A glutamine stands on one of the strands of bacterial large ribosomal subunit protein bL21, offering both hydrogen-bonding groups and a surface to lean on. It lay at the heart of the site approached here by a nanobody. No binder described below was made or assayed; all structures and binding effects are predictions.

Target sequence: MYAIIEAGGKQHRVTEGERLRIDLRKDLKKGDKVDFDRVLMVGGDNFKVGAPLVEGAVVNAVVTDMGKDGEGVRGEKIRVYKKIRRHGYEKNRGHRQRYTEVRIEKISG

Starting nanobody: QVQLVESGGGLVQPGRSLRLSCAASGYTVEDYLNAWYRQAPGKQRELVASIFDEETIEYADSVKGRFTISRDNGKNTVYLQMNSLKPEDTAVYYCNVPLMDYWGQGTQVTVSS

Structure prediction before any mutation:
Amino acid sequence: MYAIIEAGGKQHRVTEGERLRIDLRKDLKKGDKVDFDRVLMVGGDNFKVGAPLVEGAVVNAVVTDMGKDGEGVRGEKIRVYKKIRRHGYEKNRGHRQRYTEVRIEKISG
Amino acid sequence: QVQLVESGGGLVQPGRSLRLSCAASGYTVEDYLNAWYRQAPGKQRELVASIFDEETIEYADSVKGRFTISRDNGKNTVYLQMNSLKPEDTAVYYCNVPLMDYWGQGTQVTVSS
């Protein structure tokens, strides 16, 4: 059983017990419960696709890592190559996306 | 702005194949859940297939083993390969992006002798 969720403007395929990195949520601390209620699809034996959301579906998670001093977990440096290089390349120098890491506890729906 | 354009429908004999295309613009097919629906005359729209990625695909029971959903991310296009077509497959076929709630205009598939 899996779900497709929308979090932070991005779509994620998630399963119970997996770790997931979402865009940083500064309001959270390690151990906090997080519910994802923007469920687009619940896959498996009785799969459901939302229009746009699956009614009554929720994905429960727990924050596992907020990085040093709650500043978020650092990802790899991201370079936006060639498409914006001729007018915006300096703004990408040294950028690191910061994340909140969670563990998926339960998919209901 | 998002646009979805279906093509590839037509009149075919039972047992034949058709390939439907959904050309998308205004979003990146690779990043989103995409789906095909169909609506027969006097019936409600029904889900035919969905794709999130090549490992995350679902089919309605009525089309399993006969239809294949796929995508070409380079062309930003979603496909529905329909094999072993039956008269019961006669419908207008629509592509859809659930997160955005956008629908194409539809393409008619008619399976008849």

Residues are numbered sequentially along each chain, without an antibody numbering scheme. The glutamine was target Gln11, contacted by Tyr32 and Leu33 of the binder's CDR1, Phe52 of CDR2 and Leu99 of CDR3. Binder Thr56 and Glu58 met target Tyr2 and its surroundings, while framework Leu47 covered target Phe47 and Val49. Each mutant was built on, and compared with, the best design so far, called the template.

## Mutant 1

F52Y+P98G+L99I was flagged as probably binding far more loosely than the template. Binder Phe52 had rested against target Ile4, Gln11, His12 and Arg13. Tyrosine hydrogen-bonded to the Gln11 backbone but gave up the packing on Gln11 and His12. In CDR3, Gly98 lost proline's contact with target Val49, and Ile99 only grazed Glu6 and Gln11, no longer leaning on Leu40. Packing thinned at every replaced position, so none could be blamed alone.

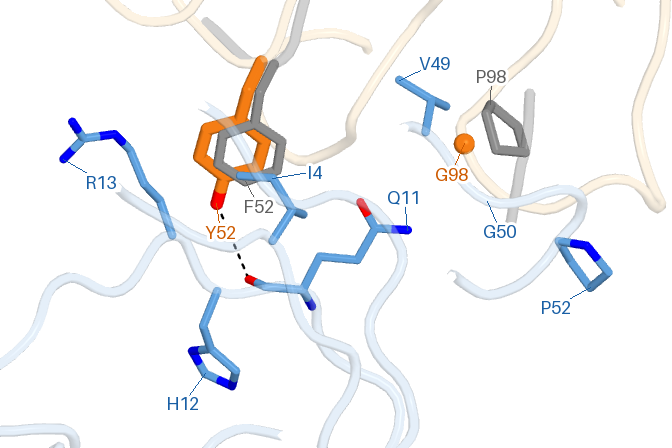
F52Y and P98G near target Ile4, Gln11, His12, Arg13 and Val49, with old side chains gray, new ones orange and target residues blue. These views use one predicted model apiece and draw its polar contacts as dashes; some don't hold up in repeat predictions, and the text doesn't count them.

## Mutant 2

In terms of binding, S50Y presumably made the nanobody inferior to the template. Ser50 in CDR2 had only brushed target Met41 and Val49. Tyrosine packed against both, reached Phe47 and hydrogen-bonded to Tyr2. However, binder Glu58 lost its contact with Met41 and its hydrogen bond to the target's Gly44 backbone. The ring may have crowded a neighbor that already served this patch.

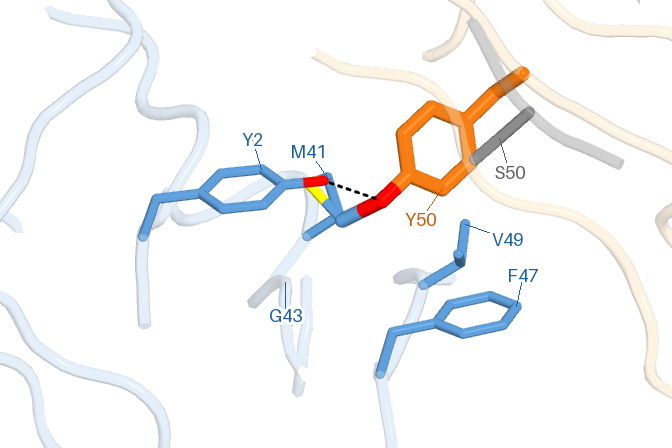
S50Y among target Tyr2, Met41, Phe47 and Val49.

## Mutant 3

As I read the prediction, Y32S+L33I+S50R was a large loss for binding. The mutant could not be placed reliably on the target, so its contacts were unknown. It removed the ring lying on target Gln11, altered the leucine touching Leu40 and Met41, and put a long, charged side chain near Met41 and Val49. Any of these could have contributed.

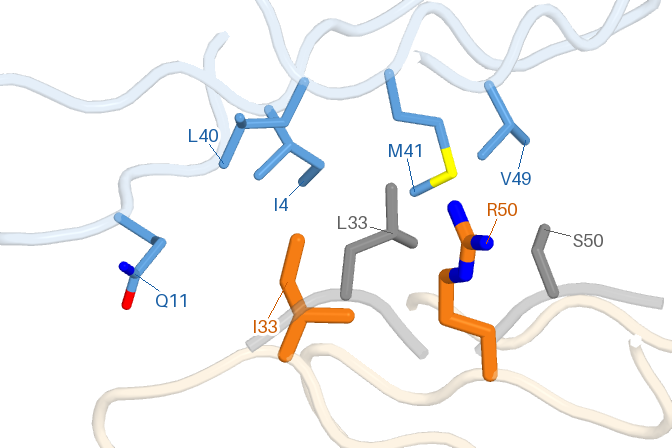
L33I and S50R with target Ile4, Gln11, Leu40, Met41 and Val49.

## Mutant 4

F52L+E58D+P98Y likely disfavored complex formation strongly, and again no trustworthy pose emerged. Leucine lacks the flat face that binder Phe52 had presented to the target strands. Aspartate, a carbon shorter than Glu58, might not have reached target Tyr2 and Gly44, and tyrosine added bulk where Pro98 had met Val49. These remained inferences.

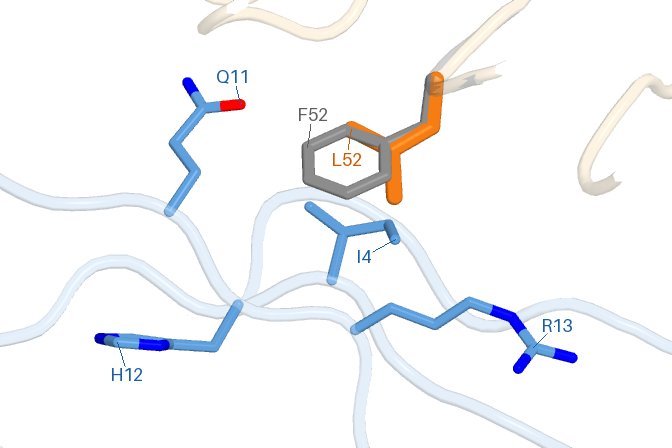
F52L, laid onto the earlier design's pose, beside target Ile4, Gln11, His12 and Arg13.

## Mutant 5

Carrying L99G+D101N, the binder was predicted to interact more strongly than the template. Leu99 had pressed on target Glu6, Gln11 and Leu40, whereas glycine barely reached these or Arg38. Position 101, also in CDR3, made no steady contact before or after, and binder Glu58 lost its bond to target Gly44.

The contacts did not explain the gain. Leucine may have been too bulky, or removing a negative charge may have helped. The pair became the new template.

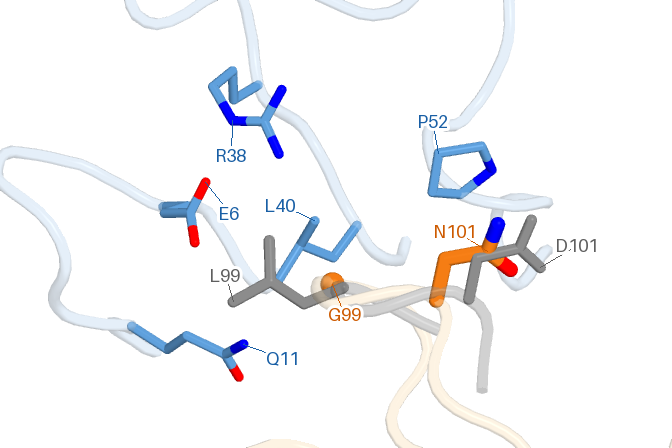
L99G and D101N with target Glu6, Gln11, Arg38, Leu40 and Pro52.

## Mutant 6

With L33I, the complex was expected to be less stable. Isoleucine kept the backbone hydrogen bond to target Gln11 and the contact with Met41, and added packing on Ile4. Binder Glu58 even regained its bond to Gly44. Nothing here accounted for the loss, although branching close to the backbone may have suited CDR1 poorly. Leu33 stayed.

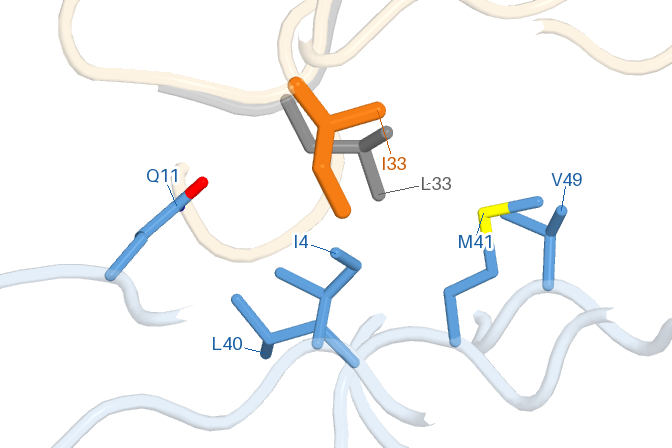
L33I near target Ile4, Gln11, Leu40 and Met41.

## Mutant 7

F52L+Y59D+G99T came out as probably much looser than the template, with no dependable pose. The binder again lost its ring over target Ile4 and Arg13. It also gained a charge where Tyr59 had skimmed Phe47, and a branched side chain near Leu40. Leu52 had now appeared in two poor mutants, but never alone.

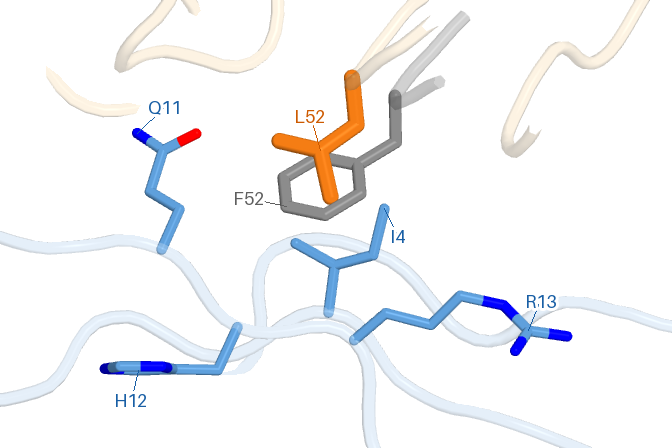
F52L against target Ile4, Gln11, His12 and Arg13.

## Mutant 8

S50W+F52G+P98G presumably left the binder far inferior to the template. No binding mode could be assigned with confidence. The glycines stripped away the binder side chains that had covered target Ile4, His12 and Val49, and could have loosened both loops. Tryptophan brought a still larger ring to position 50, where tyrosine had already fared poorly.

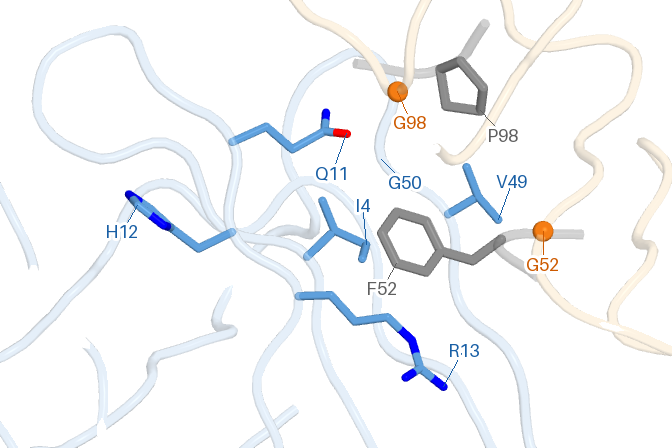
F52G and P98G with target Ile4, Gln11, His12, Arg13 and Val49.

## Mutant 9

To my eye, F52P+E58V+N101E was a heavy predicted loss for binding, and its placement was too uncertain to read. Proline removed the aromatic ring and constrained the CDR2 backbone. Valine could not supply the side-chain hydrogen bond from binder Glu58 to target Tyr2, and Glu101 returned a negative charge to CDR3. Their effects could not be separated.

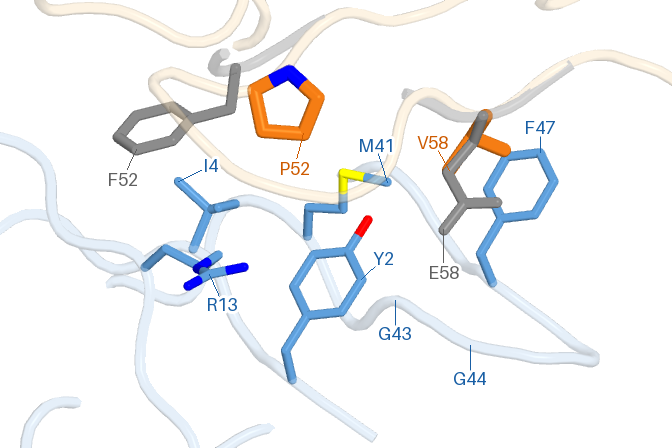
E58V and F52P, laid onto the earlier design's pose, near target Tyr2, Ile4, Arg13, Met41 and Phe47.

## Mutant 10

D31N+Y32Q likely left complex formation about as favorable as before. Binder position 31 stayed at the fringe of target Gln11, while Gln32 kept tyrosine's packing on that residue and added a hydrogen bond. Binder Leu33 and Asn101 picked up target Leu40 and Pro52, respectively. An exposed hydrogen bond often just replaces one to water, which may be why little changed. The template was retained.

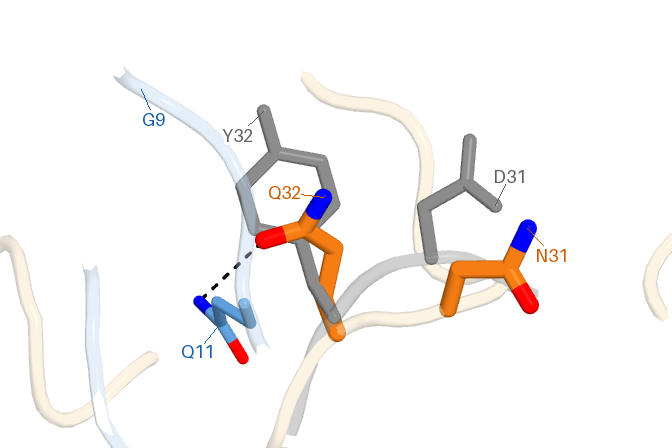
Y32Q and D31N beside target Gly9 and Gln11.

## Mutant 11

Carrying G99A, the binder formed a stronger modelled interaction than the template did. The added methyl group settled on target Leu40, which glycine had scarcely touched. Binder Leu33 also packed on Leu40, and Glu58 recovered its bond to the target's Gly44 backbone.

This lone replacement could be credited directly. Alanine probably supplied nonpolar contact and steadied the loop without leucine's bulk, and it was carried forward.

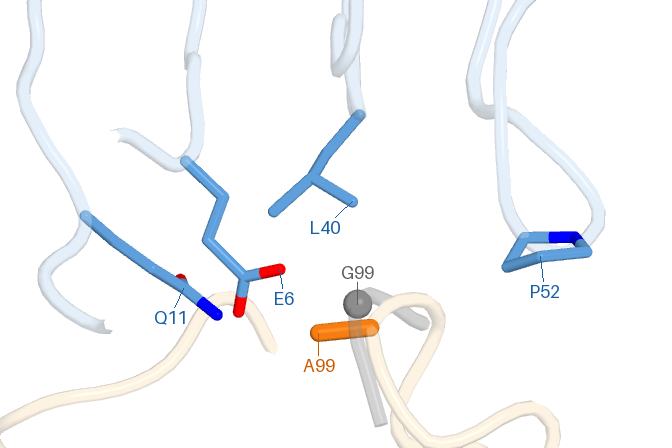
G99A with target Glu6, Gln11, Leu40 and Pro52.

## Mutant 12

Once the binder acquired T28D+Y32H+N34H, the complex was computed to be more stable. In CDR1, His32 lay against target Gln11 as tyrosine had, while positions 28 and 34 had no lasting target contact in either form. The contacts offered no explanation, though a change in loop shape or charge was possible. All three replacements entered the template, with the credit undivided.

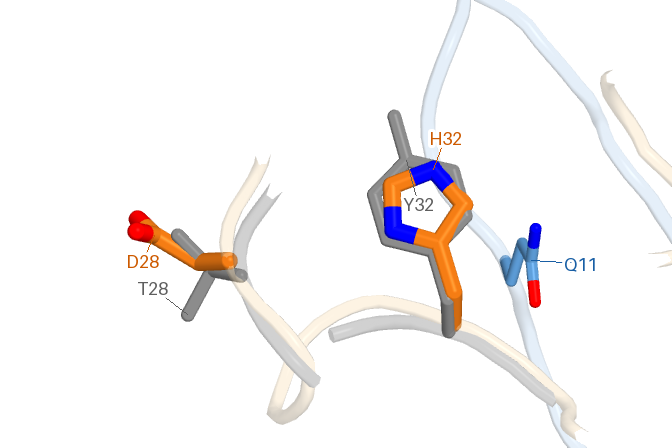
Y32H and T28D with target Gln11.

## Mutant 13

D31H was flagged as probably indistinguishable from the template. Histidine, like aspartate, barely reached target Gln11. Exchanging an acid for a ring seemed to matter little at the edge of the interface, and Asp31 remained.

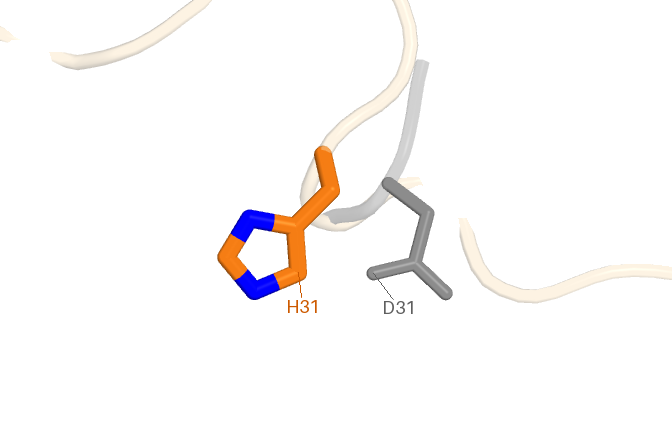
D31H, with no target residue close enough to be drawn.

## Mutant 14

For binding, D31R+T56S presumably put the nanobody on par with the template. Arg31 stayed marginal to target Gln11 despite the reversed charge. In CDR2, Ser56 preserved threonine's hydrogen bond to target Arg13 and its contact with Tyr2, losing only the packing on Arg13. The shared hydroxyl apparently sufficed, but neither replacement was adopted.

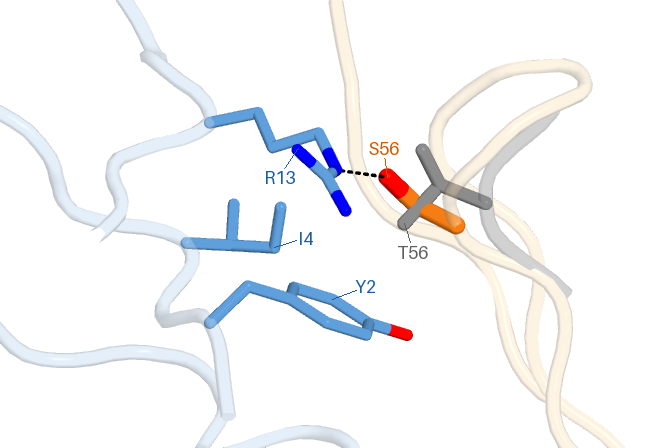
T56S near target Tyr2, Ile4 and Arg13.

## Mutant 15

The way I saw the prediction, D31Q was a non-event for binding. Glutamine also made only glancing contact with target Gln11. Acidic, neutral and basic side chains had now behaved alike at binder position 31, suggesting that the target hardly sensed it. The template stood.

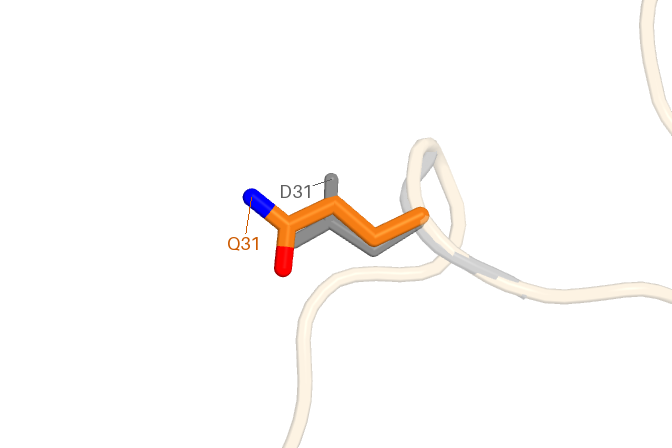
D31Q, with no target residue near enough to appear.

## Mutant 16

Y59V+P98F likely made complex formation much less favorable. Val59 skimmed target Phe47 as tyrosine had. Pro98 by now only brushed target Val49, Gly50 and Pro52, whereas Phe98 packed on Leu40 and Val49 and made a backbone hydrogen bond to Gln11. Meanwhile, binder Asn101 lost its contact with Pro52. Proline may have been holding CDR3 in a useful shape, though a cost from Y59V could not be excluded.

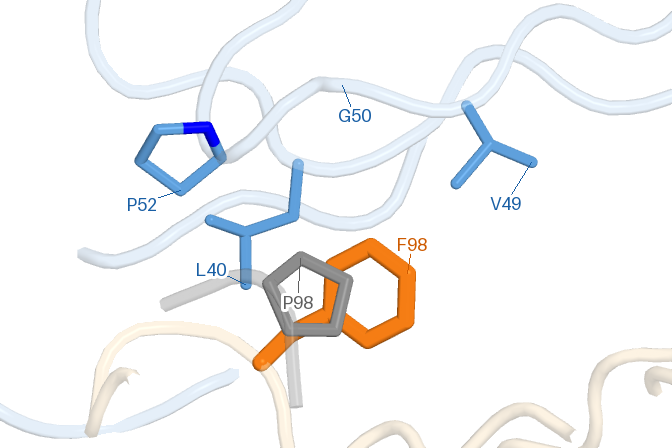
P98F among target Leu40, Val49, Gly50 and Pro52.

## What the predictions favored

The best design was mutant 12, which carried T28D+Y32H+N34H+L99A+D101N relative to the start. It had a confidently modelled interface and was predicted to bind far better than the starting nanobody.

Final nanobody: QVQLVESGGGLVQPGRSLRLSCAASGYDVEDHLHAWYRQAPGKQRELVASIFDEETIEYADSVKGRFTISRDNGKNTVYLQMNSLKPEDTAVYYCNVPAMNYWGQGTQVTVSS

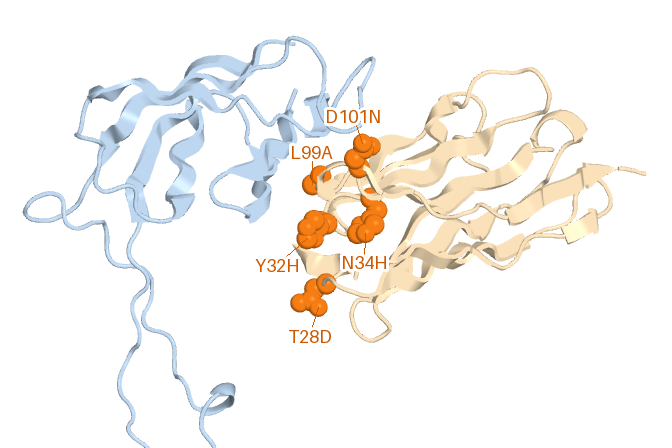
The whole final complex, with the target pale blue, the binder pale orange and side chains that differ from the start as orange spheres.

Around target Gln11, the predictions favored binder Leu33, which hydrogen-bonded through its backbone and packed on Leu40 and Met41. Position 32 leaned on Gln11 as tyrosine, glutamine or histidine, and the best design held histidine there along with Asp28 and His34. Phe52 spanned target Ile4, Gln11, His12 and Arg13. Every mutant lacking it fared far worse, as did every one lacking Pro98, although neither was replaced alone.

The polar anchors were a hydroxyl at binder position 56 for target Arg13, and Glu58 for Tyr2 and the Gly44 backbone. The target's nonpolar patch was served by binder Leu47 on Phe47 and Val49, by small side chains at positions 50 and 99 against Met41 and Leu40, and by Asn101 on Pro52.

The predictions argued against bulk at position 50 and isoleucine at 33, and gave no reason to vary position 31. Extra contacts were a poor guide by themselves: this target appeared to prefer a binder that kept its aromatic and polar anchors and fitted compact side chains between them.